# Editing a nanobody against a PadR family regulator

The target was a PadR family transcriptional regulator from Myxococcota, possibly a single domain of the protein.

Target sequence: MQDDLHKEASAWRSQLRKGTLELAVLLLLRRGRRYGLEIVDVLNEAGLGISEGSIYPLLSRLKAEKKVTTEWVQAEAGHAHKYYELTDHGRQTCSLLLEAWRDYVAAFDRLAGKKG

Starting nanobody (VHH): QVQLVESGGGSVQAGGSLRLSCAASGQTSILIVMGWFRQAPGKEREGVAALDTDDGKAYYADSVKGRFTVSLDNAKNTVYLQMNSLKPEDTALYYCAAESRGSFSLGDHGYFDYWGQGTQVTVSA

Structure prediction before any mutation:
């Protein structure tokens, strides 16, 4: 019975992660260009638990939508990484999504602060 | 889940040509680099050629530059390896490989996540 409530909370958190993944990625890229594994590592360290299977289709879509550009950069050991960098459109998108997120959080905080 | 299926292998005389095909199916939208590795008996698997599935930029091992061409048909999710001026040293089992993380090296097959079963190429002197 307590396991069922934890499963519901876990499922809800998973949906939140999926629904906010784009904003999370744009926020990371706003701080500087990054390659895909680096993005996965940072998001996992932040507790967002994002699979590699989720991040790369998103990155491809962001490029198609002209929110990011890509460049292959050679590392010292003879291997290469595909770096993602925000465009101006991507920066504008990031700002708008962050504002929308903050508005939603504020609305939920008002609801939670009302007589329950 | 991605499946890679090679075809086009066979036997050919030195100086001849072969074209290998690799059809990808399943969640192919996650694939960033597709390419070819080969393994001769008693040797380690080595990278031959690869390309970025988004813009088609190609990379080659020094031993095949100028003789092999990798290309992509996005409509069919199929990568080709055109092998010209074949040498007996090109004899090997050729594997299609793909990765979905945006990091690769032709010198390290460990960067590749998905593999076909291989198709044999035999080049006679």
């Amino acid at each position: 019975m307590q396991d069922d409530l934890h499963k519901e909370a876990s499922a809800w958190r998973s949906q939140l992660r999926k629904g906010t993944l784009e904003l999370a990625v744009l926020l990371l890229l706003r701080r500087g260009r990054r390659y895909g594994l680096e993005i996965v590592d940072v998001l996992n360290e932040a507790g967002l638990g994002i699979s590699e299977g989720s991040i790369y289709p998103l990155l491809s879509r962001l490029k198609a939508e002209k929110k990011v550009t890509t460049e292959w950069v050679q590392a010292e050991a003879g291997h290469a990484h595909k770096y993602y960098e925000l465009t101006d459109h991507g920066r504008q998108t990031c700002s708008l999504l962050l504002e929308a997120w903050r508005d939603y959080v504020a609305a939920f905080d008002r609801l939670a602060g009302k007589k329950g | 889940q991605v499946q890679l299926v090679e075809s086009g292998g066979g036997s050919v005389q030195a100086g001849g040509s072969l074209r290998l095909s690799c059809a990808a199916s399943g969640q192919t939208s996650i694939l960033i680099v597709m390419g070819w590795f080969r393994q001769a008996p008693g040797k380690e698997r080595e990278g031959v050629a690869a390309l970025d599935t988004d813009d088609g930029k190609a990379y080659y091992a020094d031993s095949v530059k100028g003789r092999f061409t990798v290309s992509l048909d996005n409509a069919k999710n199929t990568v080709y390896l055109q092998m010209n001026s074949l040498k007996p040293e090109d004899t090997a089992l050729y594997y299609c490989a793909a990765e979905s993380r945006g990091s690769f090296s032709l010198g390290d097959h460990g960067y590749f996540d998905y593999w076909g079963q291989g198709t044999q190429v035999t080049v006679s002197a």

The site spanned the target's helical residues Leu37, Glu52, Tyr56 and Lys63, and a strand region including Trp72, His79, Ala80, His81 and Lys82. Numbering is sequential along each chain and follows no antibody scheme. All structures and effects on binding were computed, and none was measured in a laboratory. Each variant was made from the best design so far and compared with it.

## p.Asp52Val + p.Ser103His

This variant came out behind the starting design in the prediction, with no reliable pose. In CDR2, Asp52 had hydrogen-bonded to the target's Trp72 and formed a salt bridge with its Lys82, neither of which a valine side chain can do. In CDR3, Ser103 had hydrogen-bonded to target His81. Either loss could have mattered.

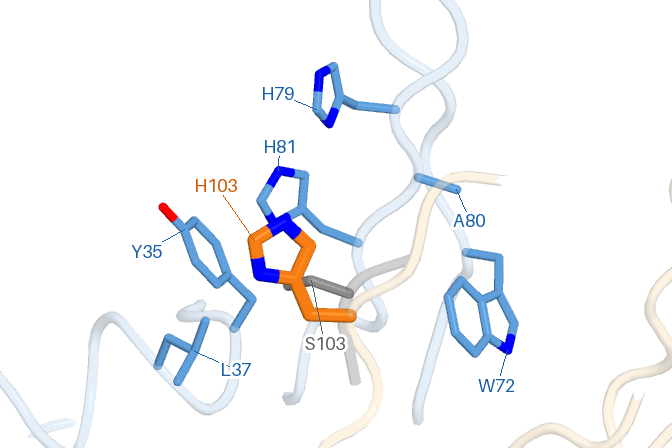
p.Ser103His near target His79, Ala80 and His81, with the old side chain gray, the new one orange and target residues blue. Dashes in these pictures mark polar contacts in a single prediction; the text follows the consensus of the predictions, so the two can differ.

## p.Ile32Asp + p.Arg101Gly

The prediction put this pair far behind and could not place it confidently. Ile32 in CDR1 had rested against the target's Tyr56 and Trp72, and Arg101 in CDR3 against its Glu52 and Tyr56. Putting a charge beside aromatic rings while deleting a side chain probably removed useful packing.

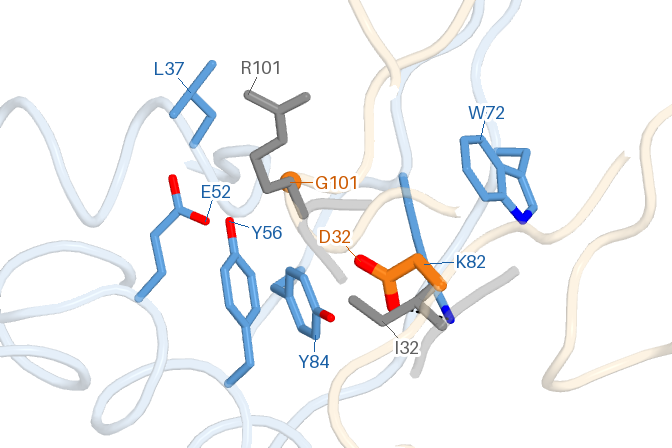
p.Arg101Gly and p.Ile32Asp with target Glu52, Tyr56 and Trp72.

## p.Ile32Leu + p.Glu99Gln + p.Gly102Val + p.Asp108Asn

These edits came out far behind in the prediction, leaving the pose uncertain. CDR3's Gly102 had shared a backbone hydrogen bond with target Lys82, and branched valine may have crowded that close approach. Leucine also reshaped a CDR1 contact, while Glu99 and Asp108 in CDR3 had made little or none. No single cause could be isolated.

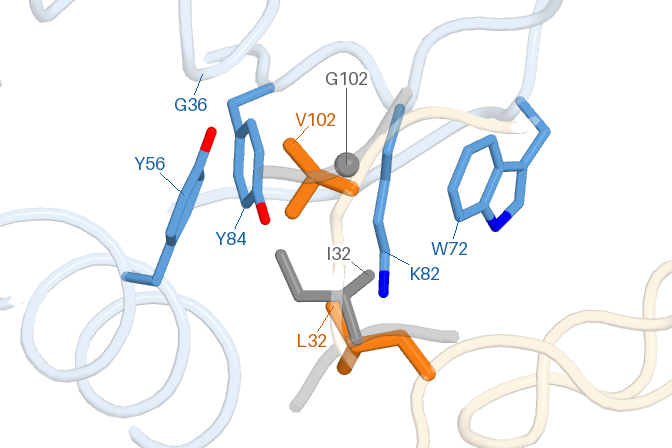
p.Gly102Val and p.Ile32Leu near target Tyr56, Trp72 and Lys82.

## p.Arg101Leu + p.Phe104Leu

With two leucines in CDR3, the variant fell behind in the prediction and lacked a dependable pose. Phe104 had lain against target Trp72, its backbone bonded to target Ala80. Leucine may have matched tryptophan less well than a flat ring did, although Arg101 was replaced at the same time.

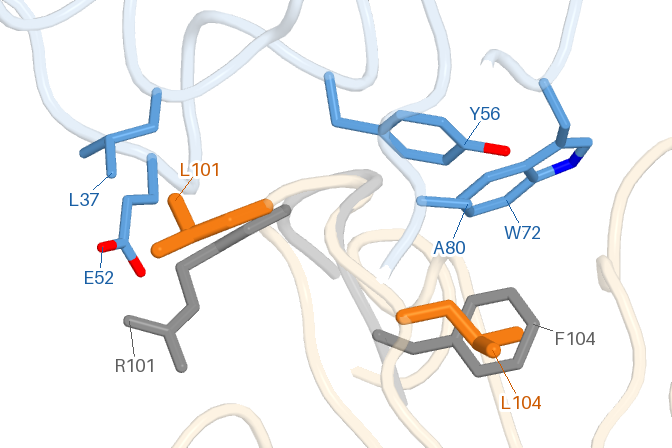
p.Arg101Leu and p.Phe104Leu with target Glu52, Tyr56, Trp72 and Ala80.

## p.Asp55Glu + p.Tyr111Asp

This variant came out ahead in the prediction and became the best design so far. Asp55 in CDR2 had made no lasting contact, whereas glutamate, one carbon longer, reached a salt bridge with target Lys63. In CDR3, Asp111 hydrogen-bonded to target His79, against which tyrosine had only packed.

Elsewhere, the salt bridge to target Lys82 passed from the binder's Asp52 to its Asp54, and Phe104 gained packing on target Ala80. Acidic groups appeared to suit these lysines and the histidine. Both edits were carried forward.

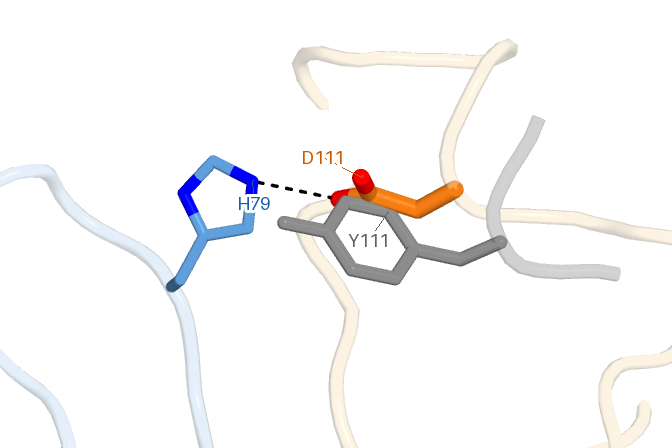
p.Tyr111Asp beside target His79.

## p.Tyr59Leu + p.Arg101Val

In the prediction, this pair finished behind. Tyr59 in CDR2 had grazed target Trp72, and leucine found no stable contact. Val101 kept arginine's packing on target Leu37 and added a backbone hydrogen bond to target Tyr56. The binder's Asp52 regained its salt bridge and Glu55 bonded to target Thr70, but Phe104 lost its packing on target Ala80. These mixed changes did not clearly explain the result.

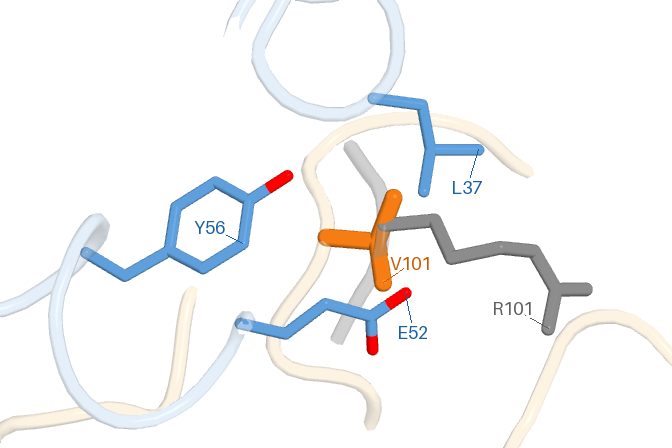
p.Arg101Val among target Leu37, Glu52 and Tyr56.

## p.Ile32Tyr + p.Val33Ala + p.Ser100Arg + p.Asp108Asn

The variant landed far behind in the prediction, without a trustworthy pose. Ile32 and Val33 in CDR1 had both touched target Trp72, so enlarging one and shrinking the other may have spoiled that fit. In CDR3, Ser100 and Asp108 had only brushed the target's Glu52 and His79, respectively.

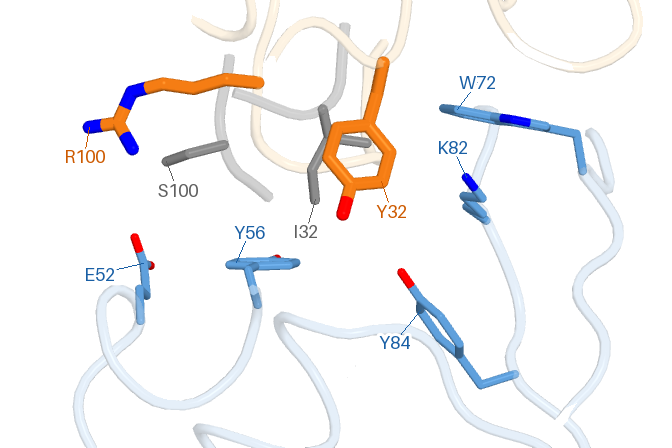
p.Ile32Tyr and p.Ser100Arg near target Glu52, Tyr56 and Trp72.

## p.Arg101Val + p.Gly102Ala

These neighbouring CDR3 edits came out far behind in the prediction, and no convincing complex emerged. Arg101 had contacted target Leu37, and Gly102 the backbone of target Lys82. Valine and alanine restrict a backbone more than the residues they replaced, which this version of the loop may not have tolerated.

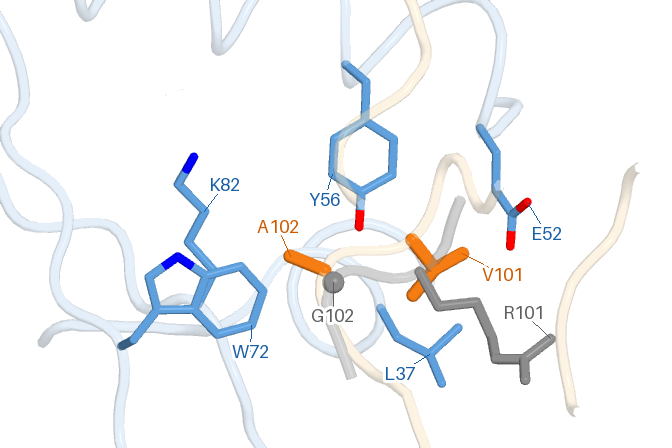
p.Arg101Val and p.Gly102Ala with target Leu37, Tyr56 and Lys82.

## p.Lys57Phe + p.Gly102Ala

The prediction left this combination far behind, its placement unresolved. Lys57 in CDR2 had only skimmed target Trp72, and alanine can in principle keep glycine's backbone bond to target Lys82. The earlier contacts therefore offered no clear explanation.

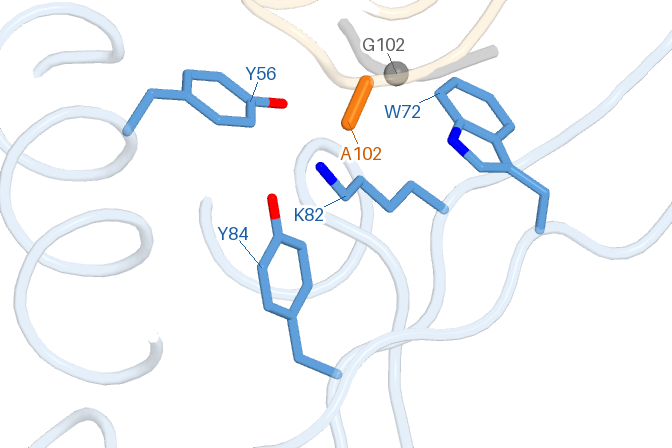
p.Gly102Ala near target Tyr56, Trp72 and Lys82.

## p.Glu55Asp + p.Lys57Gly

Shortening both CDR2 side chains put the variant behind in the prediction. Asp55 hardly reached target Lys63, with which glutamate had formed a salt bridge, and Gly57 lost lysine's faint contact with target Trp72. The binder's Asp52 recovered its bridge to target Lys82, while Phe104 stopped packing on target Ala80. This suggested that length mattered at position 55, though the edits were not separated.

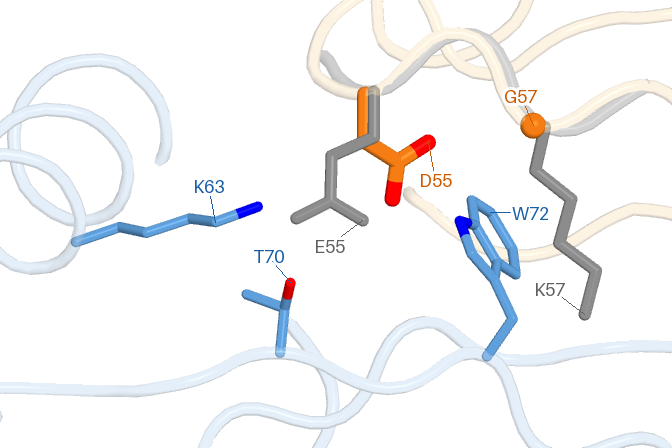
p.Glu55Asp and p.Lys57Gly with target Lys63, Thr70 and Trp72.

## p.Lys57Phe + p.Arg101Val

This variant came out far behind in the prediction and had no credible pose. It replaced two positive side chains, one near target Trp72 and one on target Leu37, with hydrophobic ones. Such neighbours would ordinarily suit them, so the contacts did not account for the outcome.

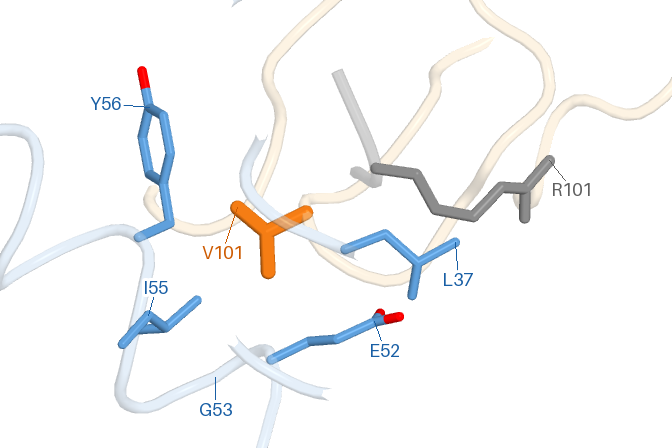
p.Arg101Val, laid onto the earlier design's pose, with target Leu37, Glu52 and Tyr56.

## p.Phe104Arg + p.Ser105Asp

Two new charges in CDR3 left the design far behind in the prediction, with its pose in doubt. Phe104 had packed against the target's Trp72 and Ala80, and Ser105 against its His79. Like the earlier leucine variant, this one was consistent with a preference for an aromatic ring at 104.

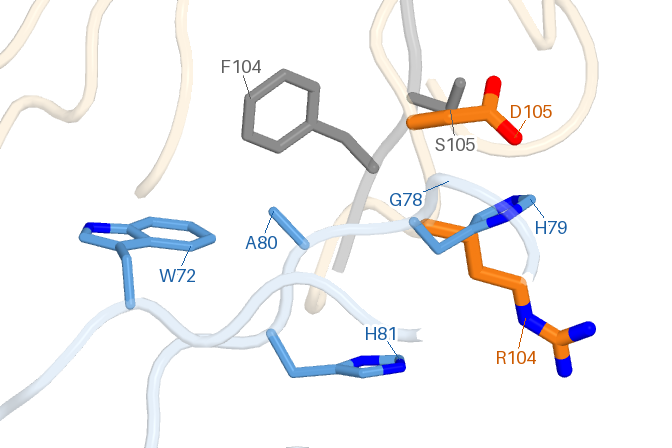
p.Phe104Arg and p.Ser105Asp, laid onto the earlier design's pose, near target Trp72, His79 and Ala80.

## p.Ser100Phe + p.Gly102Ile

The bulkier CDR3 came out far behind in the prediction and could not be positioned reliably. Ser100 had lightly touched target Glu52, a poor partner for phenylalanine. Isoleucine, like valine before it, may have been too large where Gly102 met the backbone of target Lys82.

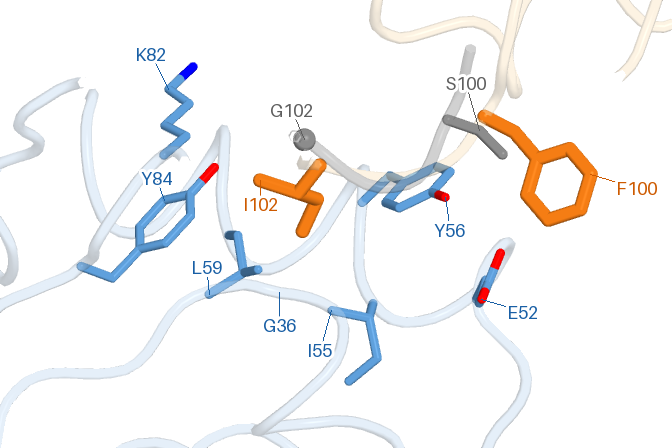
p.Gly102Ile and p.Ser100Phe near target Glu52, Tyr56 and Lys82.

## p.Ile30Glu + p.Ser105Arg

Here the prediction placed the variant behind. Position 30 in CDR1 had no consistent contact before or after, and Arg105 packed on target His79 as serine had. The binder's Tyr59 and Arg101 gained packing, and Asp52 regained its salt bridge. However, the hydrogen bonds from Asp52 to target Trp72 and from Asp111 to target His79 disappeared, perhaps outweighing those gains.

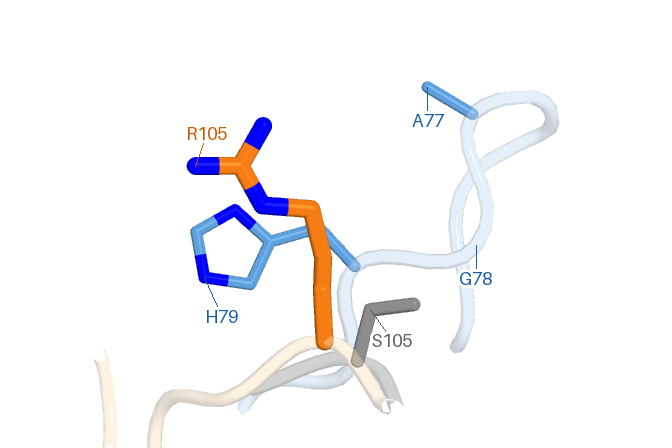
p.Ser105Arg beside target Gly78 and His79.

## p.Leu31Ala + p.Ser103Glu

This pair trailed far behind in the prediction, with no settled pose. Ser103 had both hydrogen-bonded to and packed against target His81, a fit that longer, charged glutamate may have disrupted. Leu31 in CDR1 had no regular target contact but could have supported its own loop.

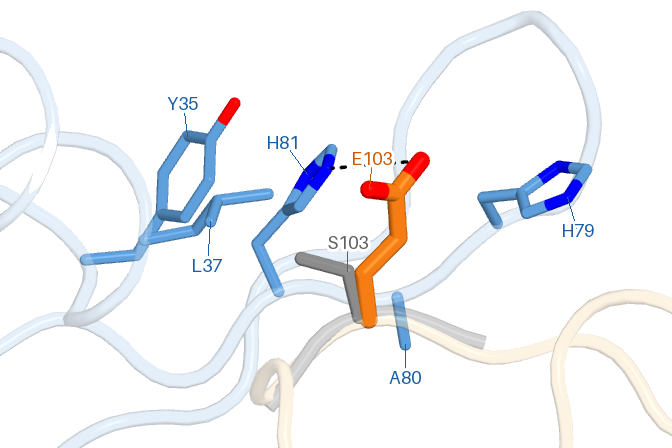
p.Ser103Glu near target Tyr35, His79 and His81.

## p.Lys57Phe + p.Tyr59Leu

Together, these CDR2 edits came out ahead in the prediction and gave a new best design so far. Both original residues had merely grazed target Trp72. Now Phe57 packed against the target's Trp72 and Ala80, and Leu59 against its Gln74. The binder's Glu55 also gained a hydrogen bond to target Thr70, and Arg101 gained packing on target Tyr56.

Each edit had previously appeared only in variants that fell behind. Possibly the smaller leucine made room for the new ring, though the accompanying CDR3 edits could also explain those earlier results. Both were carried forward.

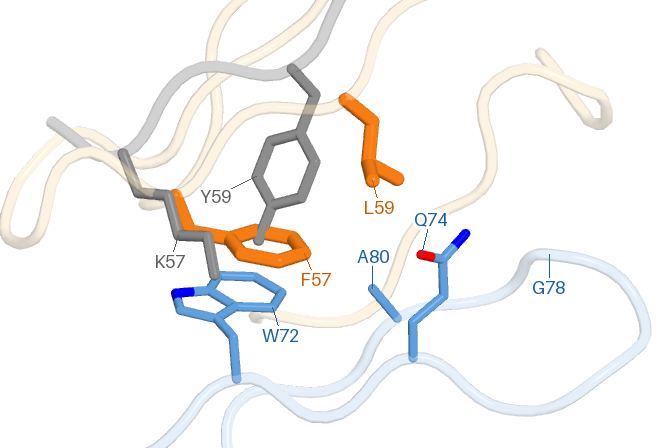
p.Lys57Phe and p.Tyr59Leu with target Trp72, Gln74 and Ala80.

## p.Glu99Thr + p.Ser100His + p.Arg101Val + p.Gly102Ala

The rewritten CDR3 stretch came out ahead in the prediction, and all its edits were kept. Position 99 remained without a steady contact. His100 hydrogen-bonded to target Glu52, whereas serine had just brushed target Tyr56. Val101 preserved arginine's packing on the target's Leu37, Glu52 and Tyr56 but lost the backbone bond to Tyr56.

Ala102 took up that bond, kept the one to target Lys82, and packed against the target's Tyr56, Trp72 and Lys82. The binder's Ser103 gained packing on target His81, while Ile32 lost contact with target Trp72. Since Val101 with Ala102 had fallen far behind earlier, their fit probably depended on the new residues at 99 and 100, the altered CDR2, or both.

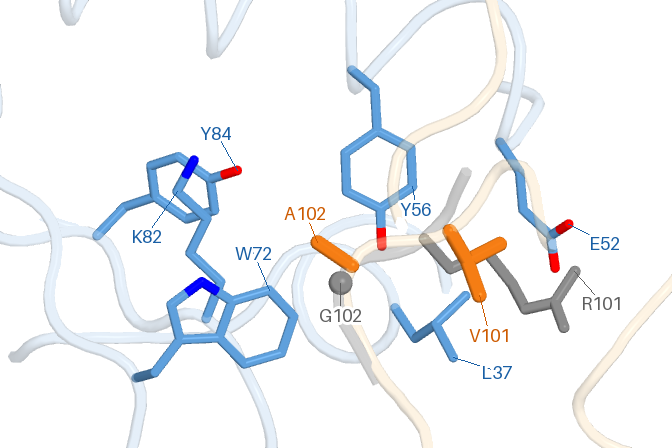
p.Gly102Ala and p.Arg101Val among target Leu37, Tyr56, Trp72 and Lys82.

## The final design

That last variant was the best overall, far ahead of the starting nanobody in the prediction and with a confidently modelled interface. It carried p.Asp55Glu + p.Lys57Phe + p.Tyr59Leu + p.Glu99Thr + p.Ser100His + p.Arg101Val + p.Gly102Ala + p.Tyr111Asp.

Final sequence: QVQLVESGGGSVQAGGSLRLSCAASGQTSILIVMGWFRQAPGKEREGVAALDTDEGFALYADSVKGRFTVSLDNAKNTVYLQMNSLKPEDTALYYCAATHVASFSLGDHGDFDYWGQGTQVTVSA

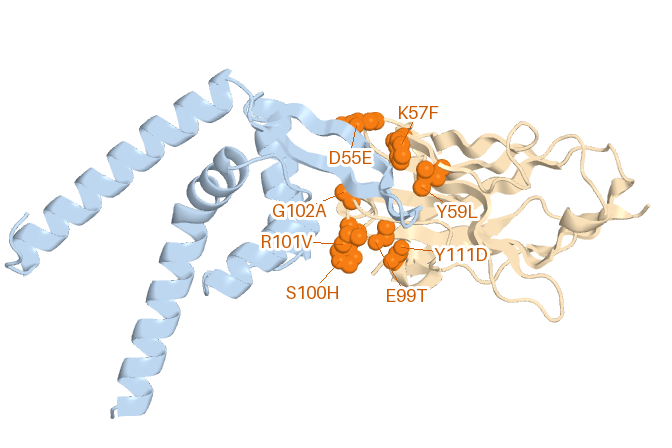
The whole final complex, with the target pale blue, the binder pale orange and side chains that differ from the start as orange spheres.

## What the predictions favor for this target

The predictions favored surrounding target Trp72 with hydrophobic side chains, here the binder's Val33, Phe57, Ala102 and Phe104, with Asp52 supplying a hydrogen bond. Binder Leu59 extended the packing to target Gln74, while Ile32 and Val101 covered target Tyr56. The target's Lys63 and Lys82 were best met by acidic CDR2 residues, Asp54 and the longer Glu55.

In CDR3, the favored arrangement had backbone bonds from positions 102 and 104 to the target's Lys82 and Ala80. It also used polar partners: His100 for target Glu52, Ser103 for target His81, and Ser105 and Asp111 for target His79.

The predictions argued against branched residues at binder position 102, larger ones at 103, losing the ring at 104, and disturbing Ile32 or Asp52. Because every variant combined edits, these cautions remain inferences. Combinations mattered throughout: Phe57, Leu59, Val101 and Ala102 all appeared in variants that fell behind before joining the best predicted design.